Mutating a nanobody against ICEBs1 excisionase

The target, ICEBs1 excisionase from Bacillota: MALLNVDQVMDVLNVRQSQAYQIIRDLNAELKEQGYRVVRGKVEERYLLEQYRLAEVLNEPKNNKN

The starting nanobody, numbered sequentially rather than by an antibody scheme: EVQLVESGGGLVQPGGSLTLSCAASGFTIRYNAMAWYRQAPGKKRELVAGIDYDGSTDYMDSVKGRFTISRDNAKNSVYLQMNSLRAEDTAVYYCATQVPVNRGGRVFTEDLWGQGTLVTVSS

Predicted structure:
């Protein structure tokens, strides 16, 4: 399990420190609701990347149906 | 400014091989899933191969065993090795990913596409 600190979140999402802390707080609130333990000031890497769709191969655009 | 630039396309005989390259600039691909798509004339763009940030790969059925996607995070690049090429592989090949965009204090995820590189497989 990899945890990202605020500096790493700033780098991943290209955001400022205050925004990174808010994102970490919000994501950890979601994880706690799901029953996971969280570490203050850090967020699980896979969860962050999945929530921002960075850790998945692009899905095909919705096809034009005749 | 973020960019993806494909190279390595060309004319090749059936059964031949090509290596496509995709160089990213303006962001690091370390945290991104990267993909190759292709579009043949008159057809919809289709996903060919993908590679996740952790190196996990996935392929469309018709290219499994013939194509290999790889990443080199130090060179900020993704590659597609294409072997045993067939006429049906003729297409413009595009590198693609998703990038974060900060708009009005919120982070959105947007698609990023290269301009494409043409692969022609012809006898």
């Amino acid at each position: 399990m990899a945890l990202l600190n605020v500096d790493q979140v700033m780098d991943v999402l290209n955001v400022r420190q205050s925004q990174a802390y808010q994102i970490i707080r919000d994501l950890n609130a979601e994880l706690k609701e799901q029953g996971y333990r969280v570490v203050r000031g850090k967020v699980e890497e896979r969860y962050l990347l999945e929530q921002y769709r960075l850790a998945e191969v692009l899905n095909e655009p919705k096809n034009n149906k005749n | 400014e973020v960019q993806l630039v494909e190279s390595g396309g060309g004319l090749v005989q059936p059964g031949g091989s090509l290596t496509l390259s995709c160089a990213a600039s303006g962001f690091t691909i370390r945290y991104n899933a990267m993909a190759w798509y292709r579009q043949a004339p008159g057809k919809k763009r289709e996903l060919v191969a993908g590679i996740d940030y952790d190196g996990s790969t996935d392929y469309m059925d018709s290219v499994k065993g013939r194509f290999t996607i790889s990443r080199d995070n130090a060179k900020n690049s993704v590659y597609l090795q294409m072997n045993s090429l067939r006429a049906e592989d003729t297409a413009v090949y595009y590198c693609a990913t998703q990038v974060p965009v900060n708009r009005g204090g919120r982070v959105f995820t947007e698609d990023l596409w290269g301009q494409g590189t043409l692969v022609t497989v012809s006898s």

All structures and binding effects described here were predicted by computation, and none was measured in a laboratory.

1. Q98L/T109E changed the binder's CDR3, where Gln98 lay against target Leu58 and Thr109 hydrogen-bonded to target Tyr52 and Arg53. One would expect this mutant to bind far more weakly than the starting design, our first reference. No reliable bound structure emerged, so neither mutation could be singled out.

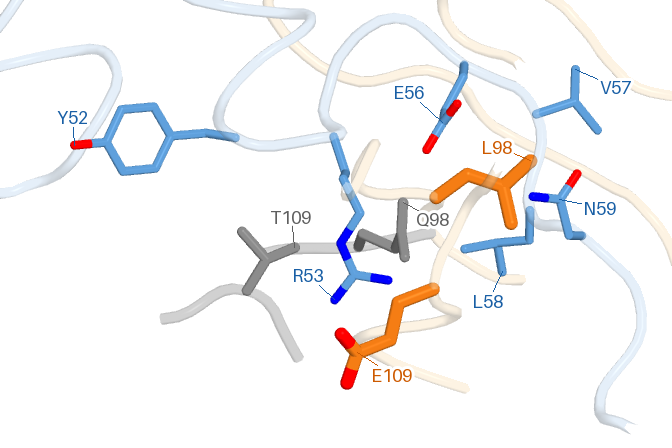
Q98L/T109E overlaid on the reference pose near target Tyr52, Arg53 and Leu58, with old side chains gray, new ones orange and target residues blue. Throughout, dashed lines are the polar contacts of just the one model drawn; the text follows the consensus of the predictions, so the two can differ.

2. Q98N/D111P shortened Gln98 and replaced Asp111, both in CDR3; the first rested on target Leu58, which the second only grazed. This mutant was predicted to bind more avidly and became the reference. Asn98 kept the Leu58 contact and hydrogen-bonded to the backbone of target Arg53, while Pro111 settled against Leu58. Either the added bond or the nonpolar packing may have helped.

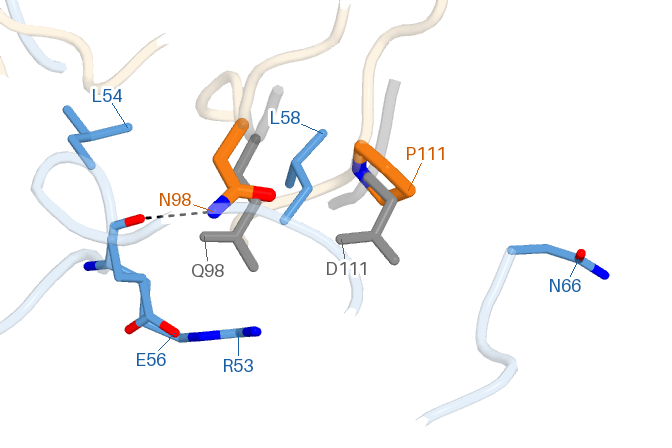
Q98N/D111P beside target Arg53, Glu56 and Leu58.

3. G50L/Y53L altered CDR2, where Gly50 skimmed target Val57 and Tyr53 covered target Glu45, Leu49 and Ala55. The computed verdict was a loss. Leu50 met Val57 and binder Thr109 gained packing with target Tyr52, but Leu53 no longer reached Glu45. The missing aromatic ring or the added bulk at position 50 could have been responsible.

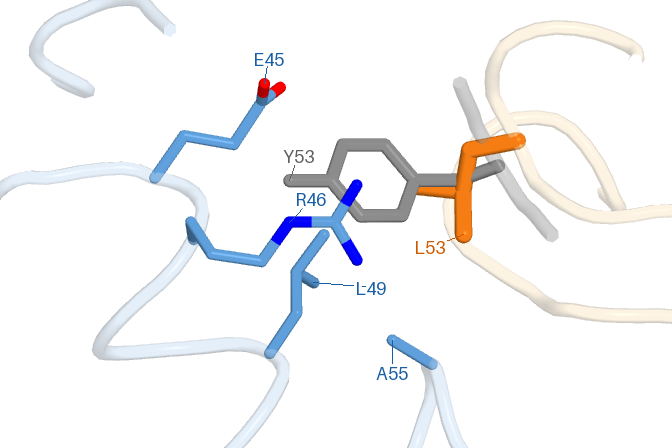
Y53L beside target Glu45, Leu49 and Ala55.

4. N32H replaced a CDR1 asparagine that only brushed target Leu54. The mutation was predicted to enhance affinity and was carried forward. His32 lay against Leu54, suggesting that its flat ring covered this hydrophobic side chain better than the small amide had.

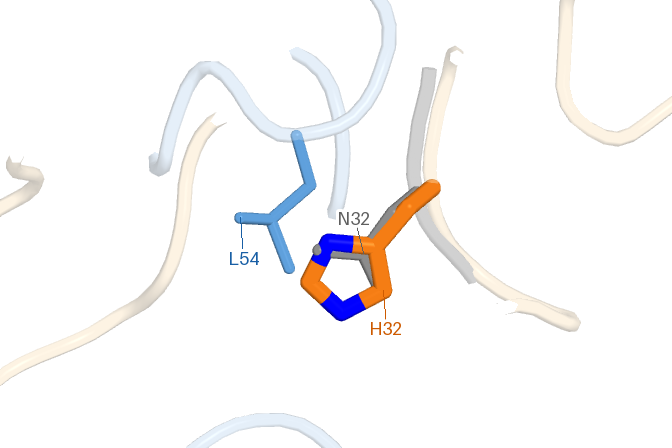
N32H beside target Leu54.

5. N98P/R106V changed CDR3 residues Asn98, now bonded to the backbone of target Arg53 and Glu56, and Arg106, which touched target Asn66. In brief, the prediction was much worse. The complex could not be modelled reliably. Proline cannot make asparagine's side-chain hydrogen bonds and restricts the loop, a plausible cause that was not isolated.

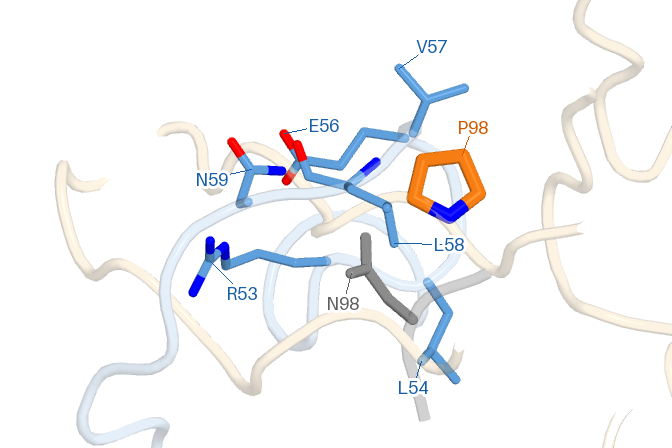
N98P overlaid on the reference pose near target Arg53, Glu56 and Leu58.

6. N102H/R106L replaced Asn102, hydrogen-bonded to target Gln19, and Arg106, against target Asn66, both in CDR3. One would expect weaker binding than with the reference. His102 bonded instead to the backbone of target Leu13 and Asn14 and touched Asn14 and Val15, while Leu106 found no lasting partner. Binder Arg30 gained a salt bridge to target Glu45, but the new contacts apparently did not repay those lost.

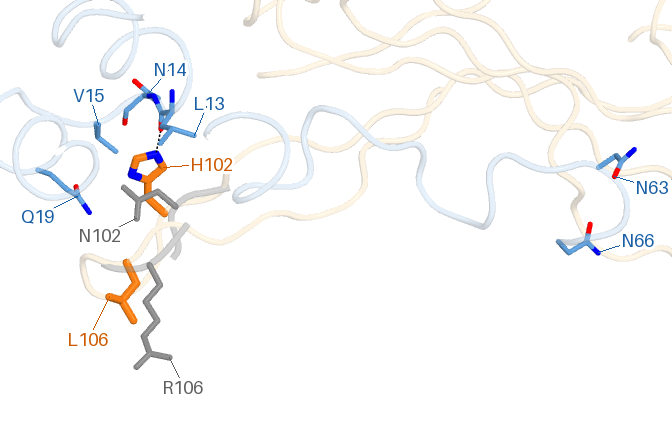
N102H/R106L near target Leu13, Asn14, Gln19 and Asn66.

7. R106S/T109L exchanged Arg106, beside target Asn66, and its CDR3 neighbor Thr109, bonded to the backbone of target Tyr52. The mutant was expected to bind far less avidly. No dependable pose was found. Leucine lacks threonine's hydroxyl, which may have mattered, although Ser106 could also have contributed.

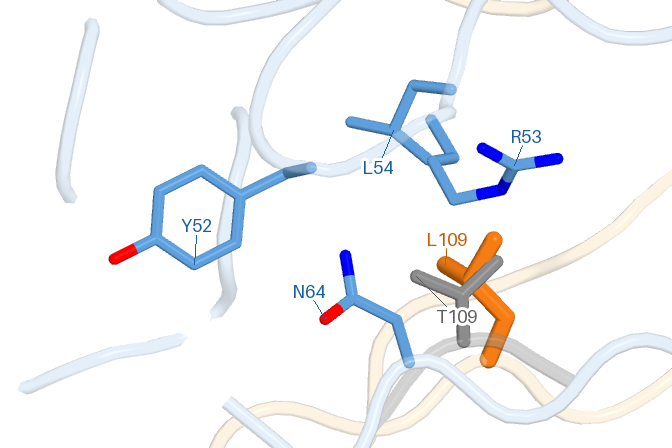
T109L beside target Tyr52 and Arg53.

8. R106V/V107L changed adjacent CDR3 residues that touched target Asn66 and Tyr52, respectively. The modelled verdict was a loss. Val106 made no stable contact, while Leu107 reached target Leu13 and Val15 as well as Tyr52. Binder Arg30 gained a salt bridge to target Glu45, but binder Asn102 and Gly105 lost their hydrogen bonds to target Gln19. Perhaps the pair displaced the loop tip.

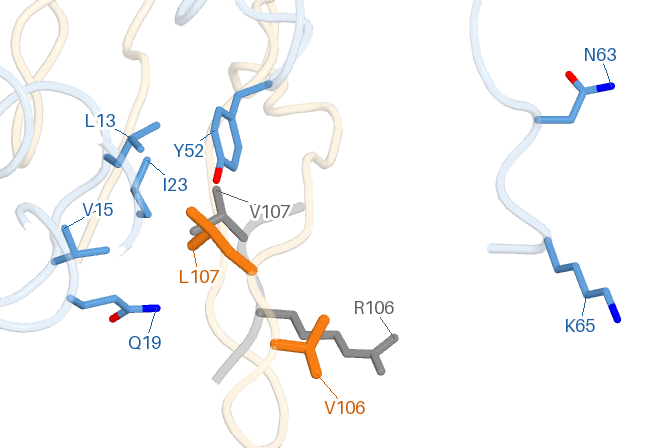
R106V/V107L near target Leu13, Val15, Gln19 and Tyr52.

9. T97F put an aromatic ring in place of a CDR3 threonine that scarcely met target Leu58. It was predicted to lower affinity sharply. With no trustworthy pose, contacts could not explain this; the base of the loop may simply have lacked room.

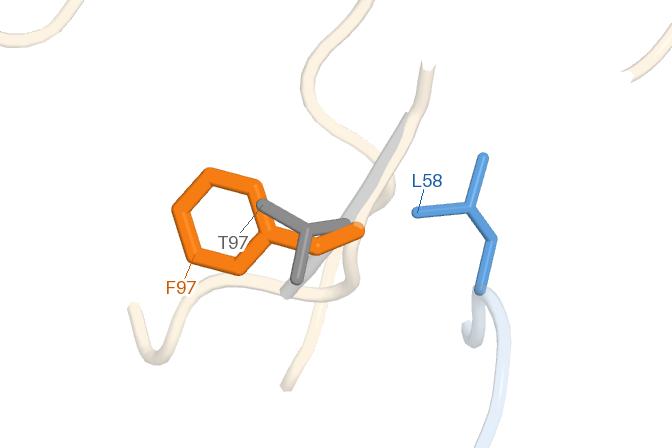
T97F overlaid on the reference pose near target Leu58.

10. N102T/T109Y replaced the CDR3 residues hydrogen-bonded to target Gln19 and the backbone of target Tyr52. Put briefly, predicted binding was far worse. Thr102 made only glancing contacts. Tyr109 touched target Tyr52, Arg53 and Asn64 and bonded to Arg53 and the Lys62 backbone, but the Tyr52 bond was gone. Binder Tyr31 left target Leu49, and binder Tyr37 and Ala96 left target Leu58 as binder Leu47 reached it, suggesting that the wider interface had shifted.

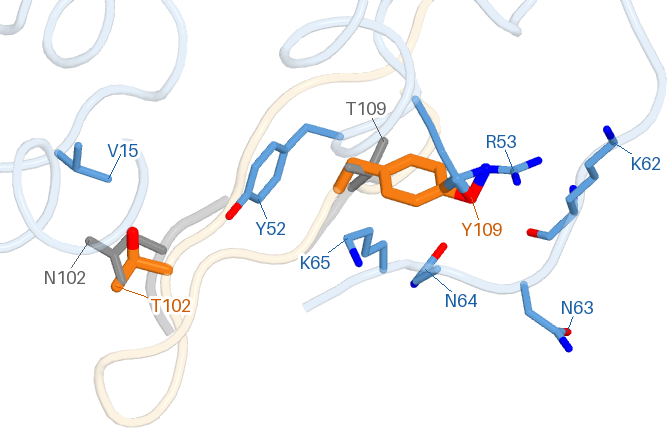
N102T/T109Y near target Val15, Tyr52, Arg53 and Lys62.

11. V107N/T109W changed two CDR3 partners of target Tyr52: Val107 rested against it and Thr109 bonded to its backbone. One would expect much weaker binding than with the reference. The pose was uncertain, but a polar amide at a nonpolar contact and a bulky indole in place of a small hydroxyl were both plausible liabilities.

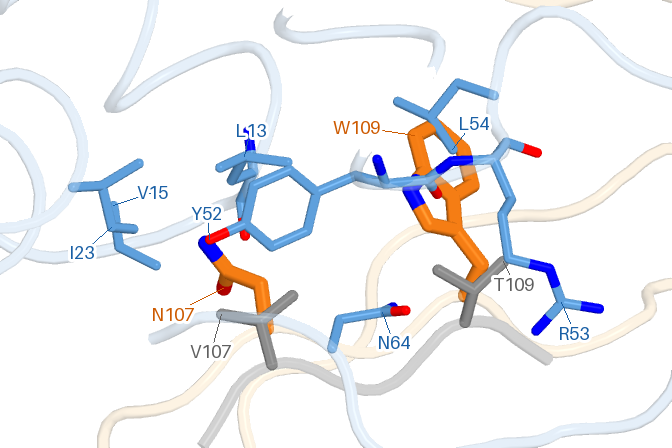
V107N/T109W overlaid on the reference pose near target Leu13, Tyr52 and Arg53.

12. D52G/D58K removed two CDR2 aspartates: Asp52 grazed target Ala55, and Asp58 had no persistent contact. This mutant was expected to bind more avidly and became the reference. Gly52 made no lasting contact and Lys58 only brushed target Val57, so contacts did not explain the gain. A less negative CDR2 may have suited a target segment containing Glu56 and Glu60.

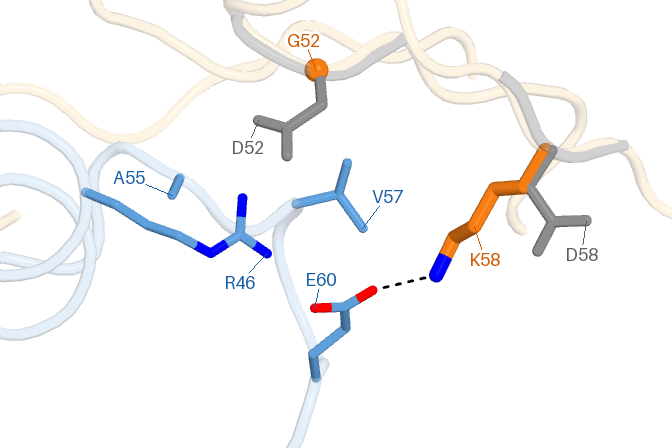
D52G/D58K near target Ala55, Val57 and Glu60.

13. P100V replaced the CDR3 proline resting on target Leu13. The predicted verdict was a loss. Val100 touched target Tyr52 and Leu54 as well as Leu13, but binder Asn98 lost its bond to the backbone of target Glu56. Proline's rigidity may have been worth more than the extra packing.

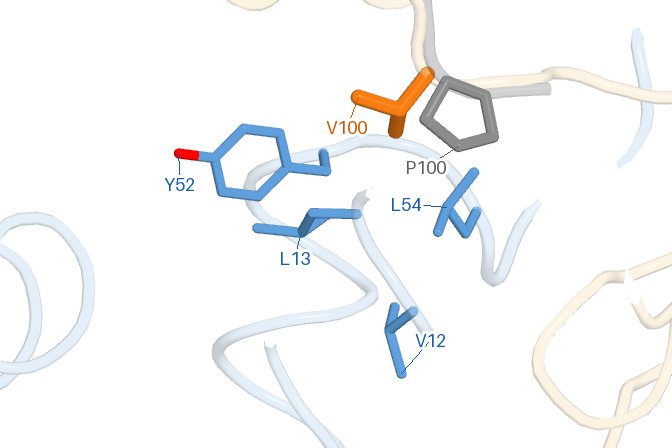
P100V beside target Leu13, Tyr52 and Leu54.

14. H32Y enlarged the CDR1 ring lying against target Leu54. The calculations classed it as strongly affinity-lowering. Tyr32 kept that contact and added a hydrogen bond to the backbone of target Val12, so contacts offered no explanation. Histidine may have been a better fit than either the smaller asparagine or the longer tyrosine.

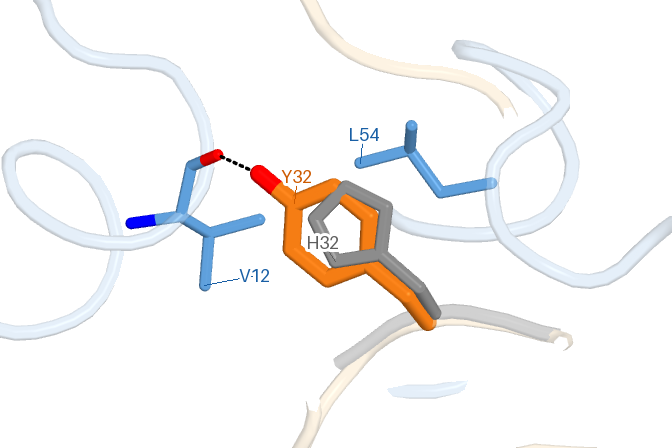
H32Y beside target Val12 and Leu54.

15. A33D/M34I altered CDR1, where Ala33 shared a backbone hydrogen bond with target Leu54 and touched target Ala55 and Glu56, while Met34 skimmed target Val57. In a word, the prediction was worse. Asp33 kept alanine's contacts, reached Val57 and bonded to the Glu56 backbone; Ile34 stayed marginal. Binder Asn98 lost its own Glu56 bond, and binder Trp113 left target Leu58. Aspartate may have competed with Asn98, though its effect was not isolated.

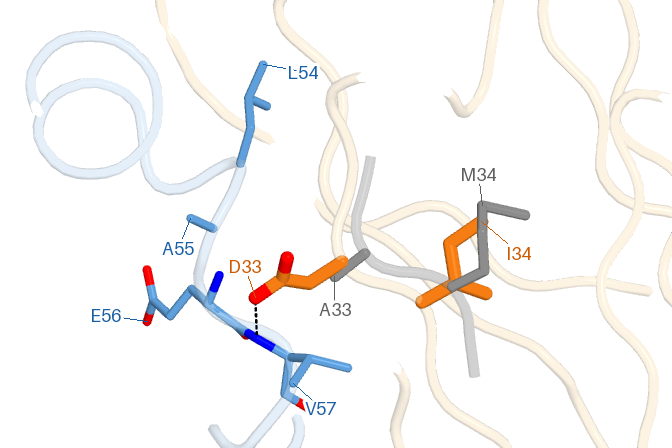
A33D/M34I beside target Leu54, Ala55, Glu56 and Val57.

16. H32N/N98A reverted CDR1 His32, against target Leu54, and trimmed CDR3 Asn98, bonded to the backbone of target Arg53 and Glu56. One would expect far weaker binding than with the reference. Asn32 hardly reached Leu54, and Ala98 touched target Leu58 without either bond. Binder Ala33 traded target Ala55 for Val57, while binder Tyr37 and Trp113 lost Leu58. Together, the mutations probably loosened the interface.

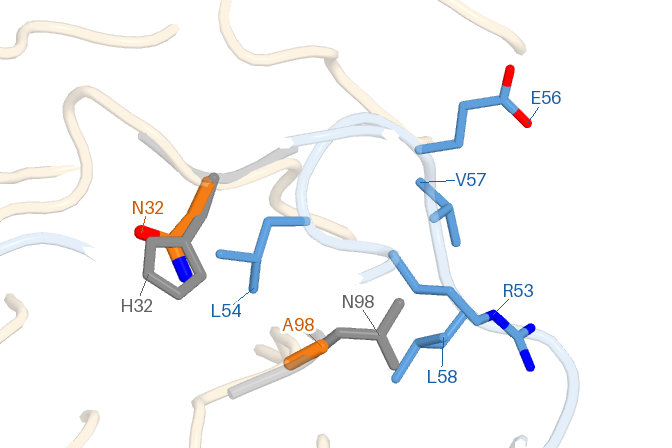
H32N/N98A near target Arg53, Leu54, Glu56 and Leu58.

17. V99G removed a CDR3 side chain in faint contact with target Leu54. The mutant was predicted to bind much less avidly. Gly99 still grazed Leu54 and binder Ala33 gained contact with target Val57, which did not account for the drop. Glycine may have made the loop too flexible.

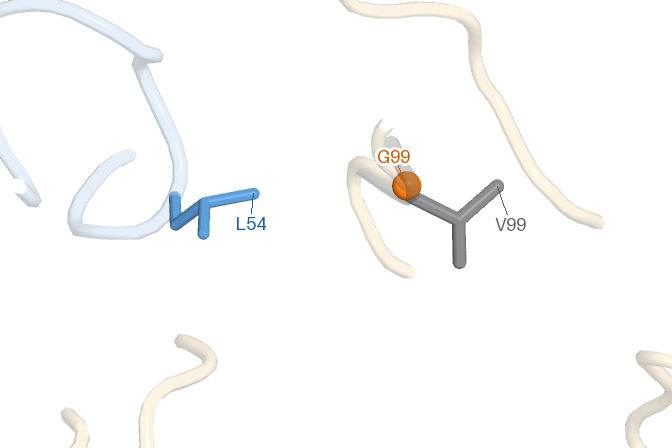
V99G beside target Leu54.

The best design carried N32H/D52G/D58K/Q98N/D111P and was predicted to bind far better than the start: EVQLVESGGGLVQPGGSLTLSCAASGFTIRYHAMAWYRQAPGKKRELVAGIGYDGSTKYMDSVKGRFTISRDNAKNSVYLQMNSLRAEDTAVYYCATNVPVNRGGRVFTEPLWGQGTLVTVSS

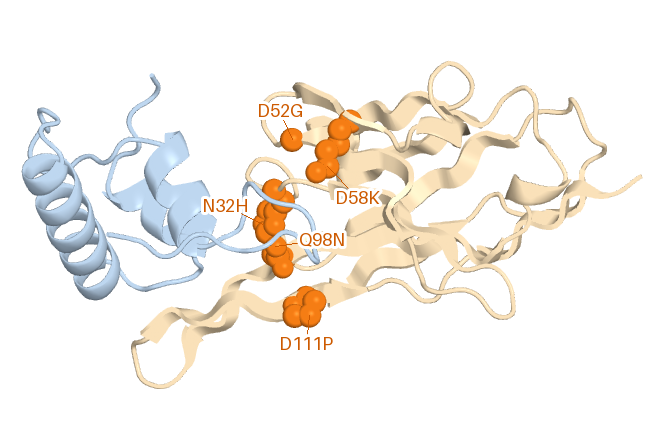
The final complex, with the target pale blue, the binder pale orange and side chains that differ from the start as orange spheres.

The predictions favored a binder that hydrogen-bonded to the target backbone from Tyr52 to Glu56 through compact residues: Ala33 by its own backbone, with polar Asn98 and Thr109. Nonpolar surfaces surrounded these bonds. Binder His32 covered target Leu54, binder Ala35 and Leu47 met target Val57, and binder Tyr37, Ala96, Pro111 and Trp113 gathered around target Leu58.

On the target helices, the favored design placed aromatic Tyr31 and Tyr53 against target Leu49, rigid Pro100 against target Leu13 and small, hydrophobic Val107 against target Tyr52. Binder Asn102 and the Gly105 backbone held target Gln19, binder Arg30 paired with target Glu45, and CDR2 carried less negative charge.

The predictions argued against large aromatics at binder positions 32 and 97, glycine at 99, and changes that cost the bonds to target Gln19 or Glu56. Every mutant replacing binder Thr109 fared far worse, though each carried a second mutation. Extra contacts generally did not improve predicted binding when existing hydrogen bonds were lost.